# Editing a nanobody against a Dabb family protein

The target is a Dabb family protein from Sphingomonadaceae, and the sequence used here may be just one domain of it. The site is a largely helical surface with a few neighbouring strand residues, mixing hydrophobic side chains with charged ones.

Target sequence: MFVHIFAFKWKDAATAAHVDAAVRAVVAFRGVVDGLSDVFIGSNVSDNAPEYTTTAAMMFASRQAYDAYVVHPAHVALLDWLVPLIDPIELDFEAVIQDA

Starting nanobody, 116 residues: QVQLQESGGGLVQAGGSLRLSCVASGRISDSYLMVWFRQAPGKERKFVAAIGRSRTYEAESVKGRFTISRDNAKNTVHLQMNSLKPEDTAVYYCHSRKVLSPPEYWGKGTQVTVSS

Structure prediction before any mutation:
């Protein structure tokens, strides 16, 4: 399981419509991107780093599925308009299996 | 600061081939997303092909005709364009980025003109 975590601060040029469009685009990846098993995206309710108002986790079956997502045209189309409007963080990892 | 420079555009007859190159002036990690876009006059910029660390994707309109490849030792991305059609006429732009995070880079574009 490969996990892609990200969060955004939205720059001053961003509108509520941009936020809604980003959320809808990320949710829609579930039906389009092979090997993407789960998508969670929402508003940050933590008092720790509250400036990152949009946060998400995407669960991929493998690192290879994530690599395919990176080049996917739906992802590229989102980045084309999204990236100028955000200050992001990204935290990506292979899931640790807790087992005896 | 990295600059991207496209080359290899020009005028070609329909059915012909061109090879576009995009050379980065500085080192770009092999994990960067590299993208070719194209823009015809009066139209929006369209995705053509992307290459990441280990995967590629070519748009359906060019699949089987265009191939994206990457030479990380030379900081170069190529777009091999075969079986060209007049509909492929556009300015082709090279774009480079980390996924969400800065930095990102754009080339100035190279003109491709396909005559019927």
């Amino acid at each position: 399981m490969f996990v892609h975590i990200f969060a955004f601060k939205w720059k001053d040029a961003a509108t509520a419509a941009h936020v809604d469009a980003a959320v809808r685009a990320v949710v829609a990846f579930r039906g389009v991107v092979d090997g993407l098993s789960d998508v969670f995206i929402g508003s940050n309710v933590s008092d720790n780093a509250p400036e990152y108002t949009t946060t998400a986790a995407m669960m991929f079956a493998s690192r290879q599925a994530y690599d395919a997502y990176v080049v996917h045209p739906a992802h590229v189309a989102l980045l084309d308009w999204l990236v100028p409007l955000i200050d992001p963080i990204e935290l990506d990892f292979e899931a640790v299996i807790q087992d005896a | 600061q990295v600059q991207l420079q496209e080359s290899g555009g020009g005028l070609v007859q329909a059915g012909g081939s061109l090879r576009l190159s995009c050379v980065a002036s500085g080192r770009i990690s092999d994990s960067y997303l590299m993208v070719w876009f194209r823009q015809a006059p009066g139209k929006e910029r369209k995705f053509v092909a992307a290459i990441g660390r280990s995967r590629t994707y070519e748009a359906e309109s060019v699949k089987g005709r265009f191939t994206i490849s990457r030479d990380n030792a030379k900081n170069t991305v190529h777009l091999q364009m075969n079986s060209l059609k007049p509909e492929d006429t556009a300015v082709y732009y090279c774009h480079s980025r980390k996924v969400l995070s800065p930095p990102e880079y754009w080339g100035k574009g190279t003109q491709v003109t396909v005559s019927s």

Numbering runs sequentially along each chain, without an antibody scheme. At the start, the binder's CDR1, CDR2 and framework cover target residues V70, V71, P73 and V76, while CDR3 reaches toward F6, P88 and E90.

All structures and outcomes here are computed, so experiments could tell a different story. Each design is compared with the parent sequence, meaning the best one so far.

## 1. What does G52Y do in CDR2?

Prediction: G52Y is expected to give a much stronger binder. Glycine only grazes the target's V71, whereas tyrosine lies against Y66, D67 and V70. Filling that space probably outweighs the losses elsewhere: binder S54's hydrogen bond to D67, R97's contact with V83 and L100's with F8. This design becomes the parent sequence.

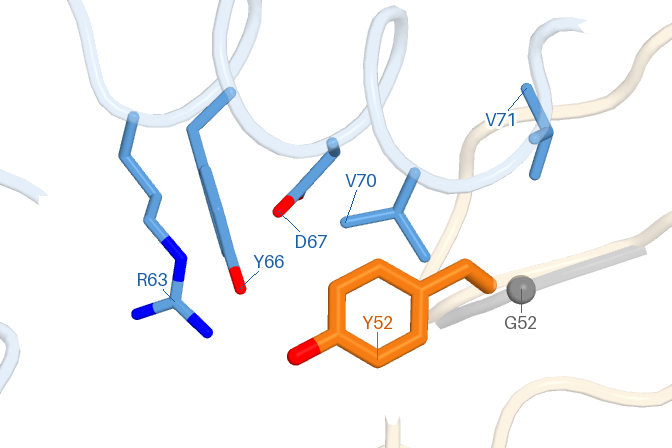
G52Y beside target residues Y66, D67, V70 and V71, with the old side chain in gray, the new one in orange and the target's residues in blue. The close-ups each come from a single predicted structure, whose polar contacts are dashed; only those that persist from model to model count as bonds in the text.

## 2. How does V99P fare in CDR3?

Prediction: The modelled interaction gets weaker. Proline keeps valine's contact with target V70, and binder L100 regains F8, but S101 loses its backbone hydrogen bond to target E90. Proline restricts the backbone and may shift the loop, though that explanation is tentative. V99 stays.

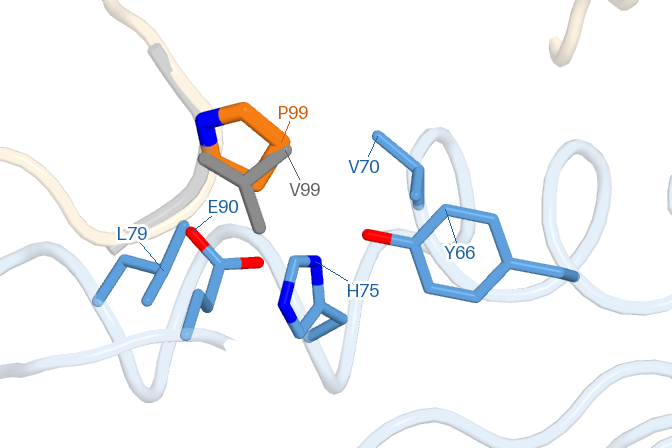
V99P with target residues V70, L79 and E90.

## 3. What happens with R97I?

Prediction: R97I is predicted to be damaging. The CDR3 arginine rests against target L79 and hydrogen-bonds to its backbone. Isoleucine, shorter and unable to donate that bond, touches V83 instead, and binder V99 loses contact with V70. Arginine's reach and polar tip seem to matter, and it is kept.

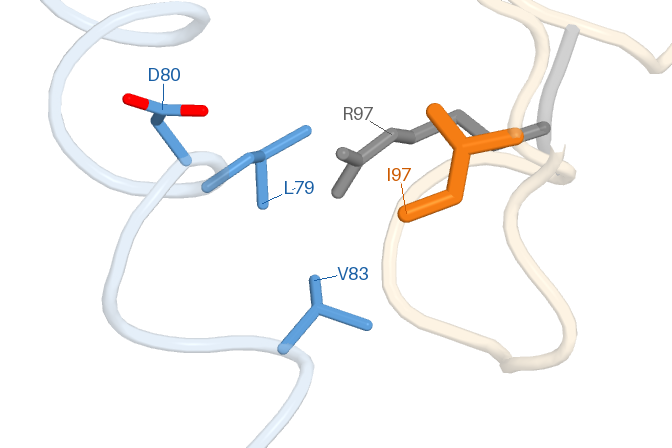
R97I with target residues L79, D80 and V83.

## 4. Does P102I change the picture?

Prediction: This design is expected to be a far weaker binder. Neither proline nor isoleucine makes lasting contact with the target from this CDR3 position, so contacts do not explain the drop. Proline may help hold the loop in shape, and it remains.

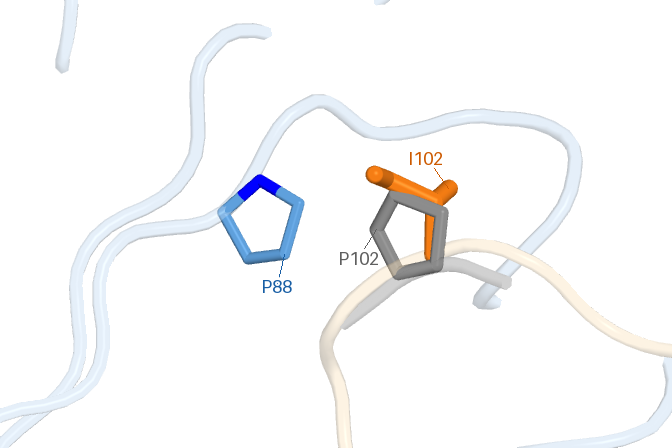
P102I near target residue P88.

## 5. What is the effect of Y52F?

Prediction: Y52F is predicted to be tolerated, with little net change. Phenylalanine meets the same target residues as tyrosine, Y66, D67 and V70, while binder R97 picks up V83 and L100 picks up F8. The ring therefore appears to matter more than the hydroxyl. With no clear gain, the parent sequence keeps tyrosine.

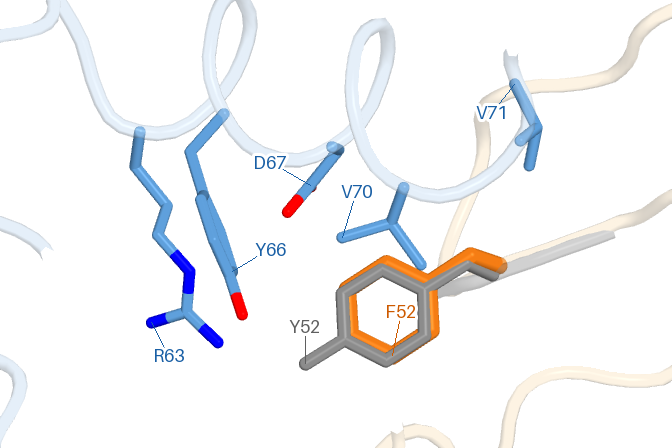
Y52F with target residues Y66, D67 and V70.

## 6. How does A50D play out?

Prediction: A50D is predicted to be severely damaging. The CDR2 alanine sits against target V71, and with aspartate the complex cannot be placed reliably. A larger, charged group probably fits poorly against this hydrophobic spot. The edit is dropped.

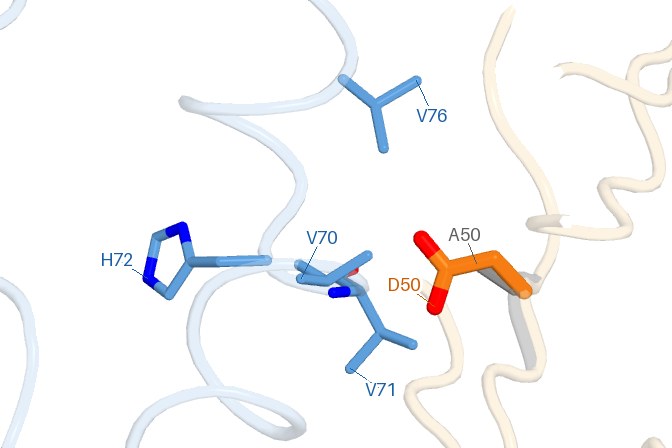
A50D laid onto the parent's pose, with target residues V70, V71, H72 and V76.

## 7. What follows from V35M?

Prediction: The modelled interaction stays about level. Methionine takes over valine's contact from CDR1 to target V76, and binder R97 gains V83. Meanwhile, binder L33, F37 and F47 lose touch with V71, V76 and P73, respectively. The longer side chain seems to rearrange the packing without improving it, so V35 stays.

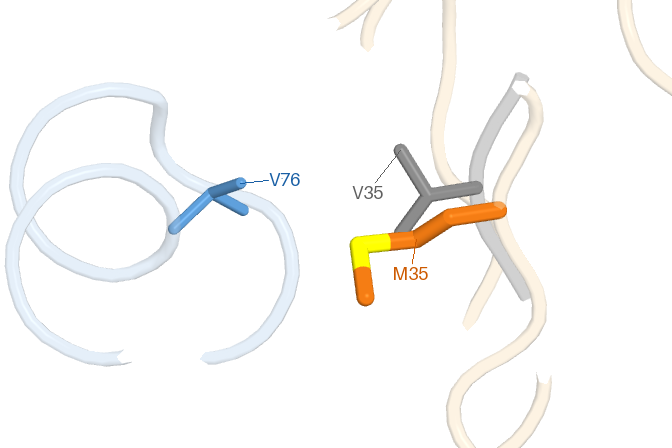
V35M beside target residue V76.

## 8. What about A50Y?

Prediction: A much weaker binder is expected. Tyrosine replaces the small methyl group facing target V71, and again no dependable binding arrangement emerges. Since both an acid and an aromatic ring fail here, limited room is a plausible common cause. Alanine is retained.

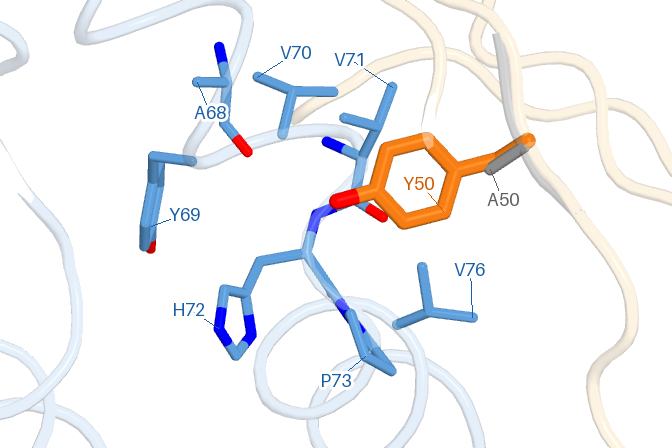
A50Y laid onto the parent's pose, with target residues V70, V71, H72 and P73.

## 9. Where does V99L lead?

Prediction: V99L is predicted to be tolerated, neither helping nor hurting appreciably. Leucine touches target V70 just as valine does, and binder L100 regains F8. Either aliphatic side chain appears to suit this hydrophobic contact. The parent sequence is unchanged.

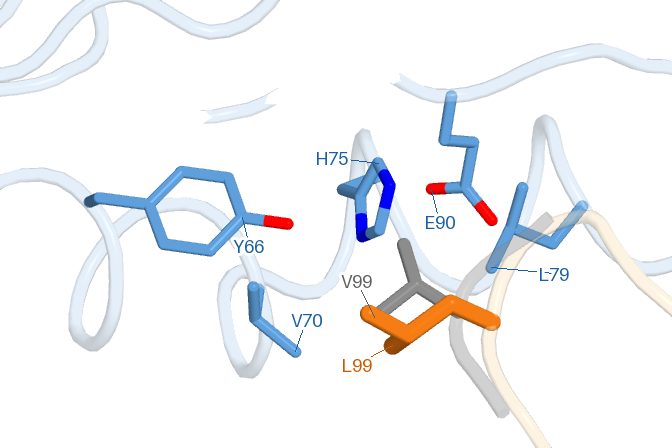
V99L with target residues Y66, V70 and L79.

## 10. What does P102T do?

Prediction: The modelled interaction gets far weaker. Threonine brushes target V83, where proline has no steady partner, and binder L100 gains F8, but S101 loses its backbone hydrogen bond to E90. With both isoleucine and threonine faring badly, proline's constraint on the loop is the likeliest reason to keep it.

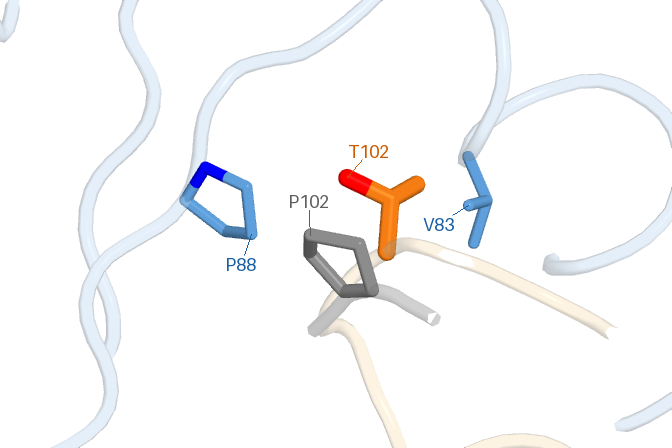
P102T near target residues V83 and P88.

## 11. How does R97Y fare?

Prediction: R97Y is predicted to be highly damaging. Tyrosine keeps the contact with target L79 and adds V83, while binder R55 gains V71. As with isoleucine, however, the hydrogen bond to the L79 backbone disappears. Extra hydrophobic contact apparently cannot replace what arginine offers, so R97 stays.

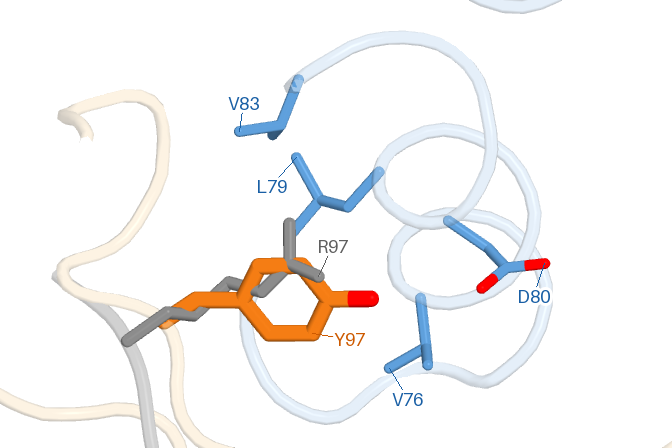
R97Y with target residues L79, D80 and V83.

## 12. What happens with Y52R?

Prediction: This design is expected to bind far more weakly. Arginine forms a salt bridge with target D67 and still touches V70, but gives up Y66. Binder R55 gains V71, while R53 loses its own salt bridge to D67 and its packing against D67 and R63. The edit seems to swap one ion pair for another at the cost of the ring, and is discarded.

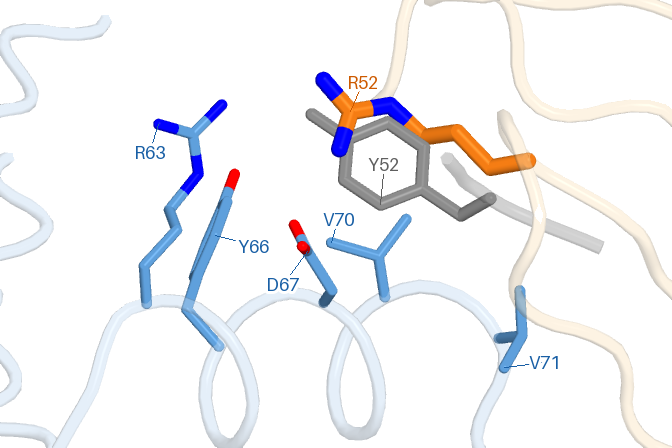
Y52R with target residues R63, Y66, D67 and V70.

## 13. What is the effect of L33W?

Prediction: L33W is predicted to be very damaging. The CDR1 leucine nestles against target V70 and V71, whereas the tryptophan design has no trustworthy modelled position on the target. The indole ring is probably too bulky for this spot. L33 remains.

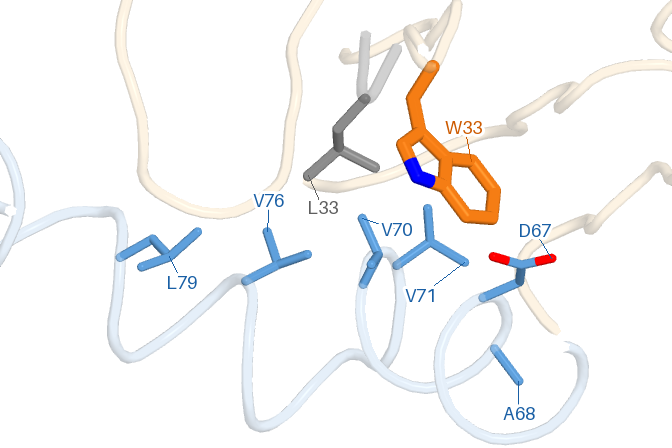
L33W with target residues V70, V71, V76 and L79.

## 14. Does R55A make a difference?

Prediction: R55A is predicted to be advantageous. The CDR2 arginine lies along target D67 and A68 without forming a salt bridge. Alanine keeps D67 and trades A68 for V71. A small side chain may settle more easily against the helix, without the cost of ordering a long, flexible one. The parent sequence now carries G52Y/R55A.

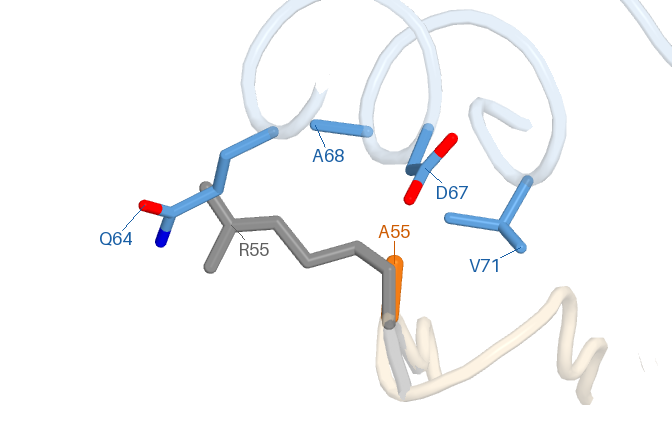
R55A with target residues D67, A68 and V71.

## 15. What does V99P do in this parent sequence?

Prediction: This time V99P is predicted to be tolerated, leaving the design about level. Proline again touches target V70. Binder L100 gains F8 but loses L79, and both L100 and S101 lose their backbone hydrogen bonds to E90. The contacts do not explain the milder outcome, and they show that losing S101's bond need not weaken the prediction. V99 stays.

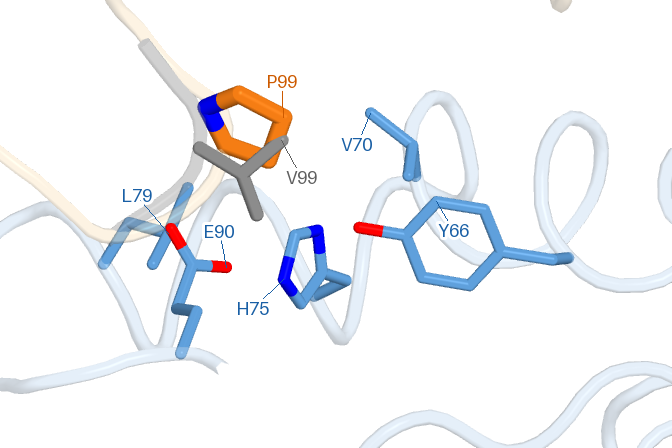
V99P with target residues V70, L79 and E90.

## 16. How does Y52T play out?

Prediction: A weaker binder is expected. In the current parent sequence, tyrosine contacts target D67 and V70. Threonine keeps both and adds V71, and binder L100 gains F8. Touching more residues is evidently not enough, perhaps because threonine covers less surface than a ring. Tyrosine is kept.

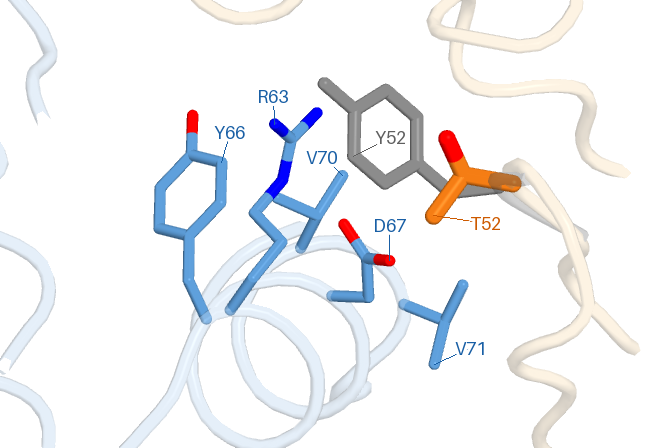
Y52T with target residues D67, V70 and V71.

## 17. What follows from R53N?

Prediction: The modelled interaction is essentially unchanged. The CDR2 arginine forms a salt bridge with target D67 but also lies against the similarly charged R63. Asparagine leaves R63 and meets D67 through packing and a hydrogen bond. Lost attraction and relieved repulsion may roughly cancel. R53 stays.

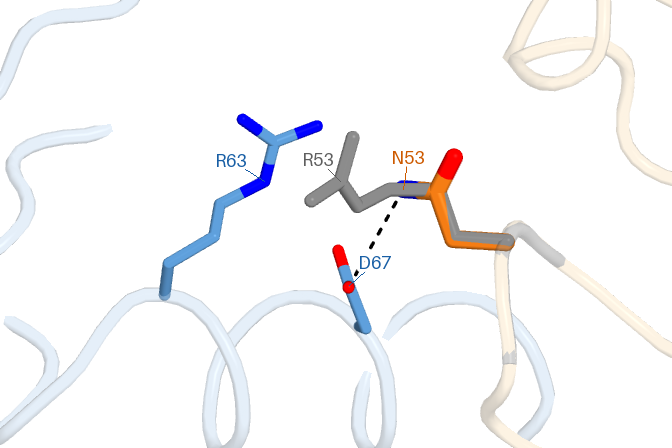
R53N with target residues R63 and D67.

## 18. What about K98R?

Prediction: K98R is predicted to be tolerated, with no clear benefit. The CDR3 lysine has no persistent target partner, and arginine only skims E90. Exchanging one positive side chain for another at the margin of the interface seems to matter little, so lysine remains.

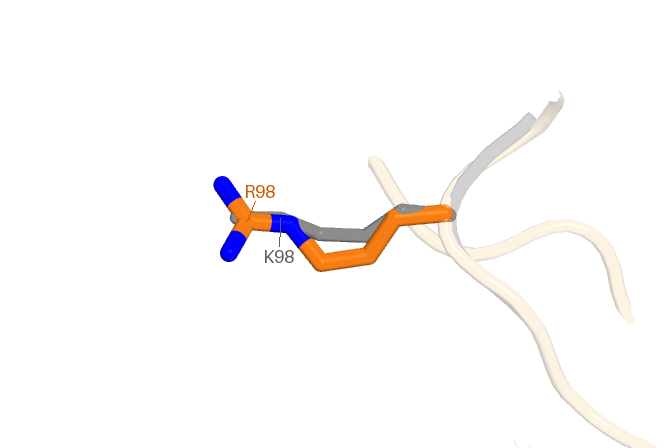
K98R, with no target residue close enough to be drawn.

## 19. Where does Y52E lead?

Prediction: The modelled interaction gets much weaker. Glutamate still touches target V70 but puts a negative charge beside D67. Binder R53 also loses its salt bridge to D67 and its packing against D67 and R63. Repulsion probably compounds the loss of the ring, and the edit is not kept.

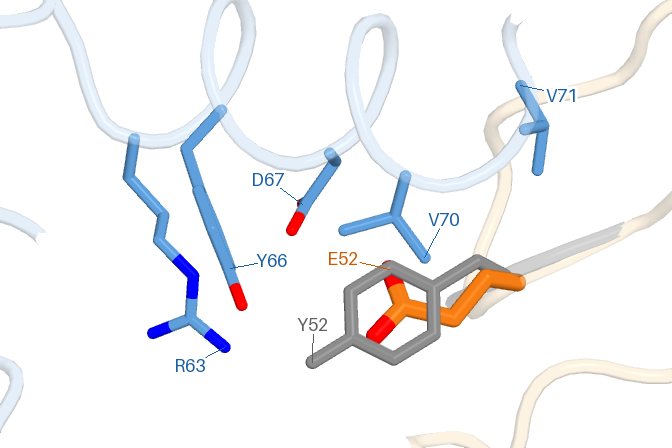
Y52E with target residues R63, D67 and V70.

## What this target wants from a binder

The best design is G52Y/R55A, from design 14. It has a confidently modelled interface and is expected to be a much stronger binder than the starting nanobody.

Final sequence: QVQLQESGGGLVQAGGSLRLSCVASGRISDSYLMVWFRQAPGKERKFVAAIYRSATYEAESVKGRFTISRDNAKNTVHLQMNSLKPEDTAVYYCHSRKVLSPPEYWGKGTQVTVSS

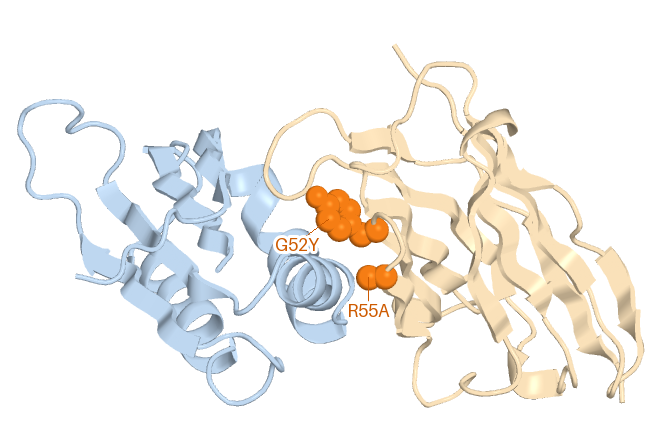
The final complex, with the target in pale blue, the binder in pale orange and the side chains changed by G52Y/R55A as orange spheres.

The predictions favor an aromatic ring at binder position 52, against target D67 and V70. Tyrosine and phenylalanine both serve, while threonine and glycine do less well. Around target V71, they favor compact side chains: alanine at 50 and 55, and leucine over tryptophan at 33. Position 53 can meet D67 with either arginine or asparagine.

In CDR3, the predictions favor proline at 102, valine or leucine at 99 against target V70, and arginine at 97 against L79, although arginine's hydrogen bond there is not seen in the final model.

The rest of the modelled interface rests on binder V35, F37, F47 and Y57 covering the target's V71 to V76 stretch, R45 pairing with D80, L100 lying against F6, L79 and P88, and L100 and S101 hydrogen-bonding to E90. Of these, only V35 is varied, and it accepts methionine.

The predictions argue against either charge at 52, larger side chains at 33 and 50, hydrophobic replacements at 97, and removing the proline at 102, even though it makes no steady contact with the target.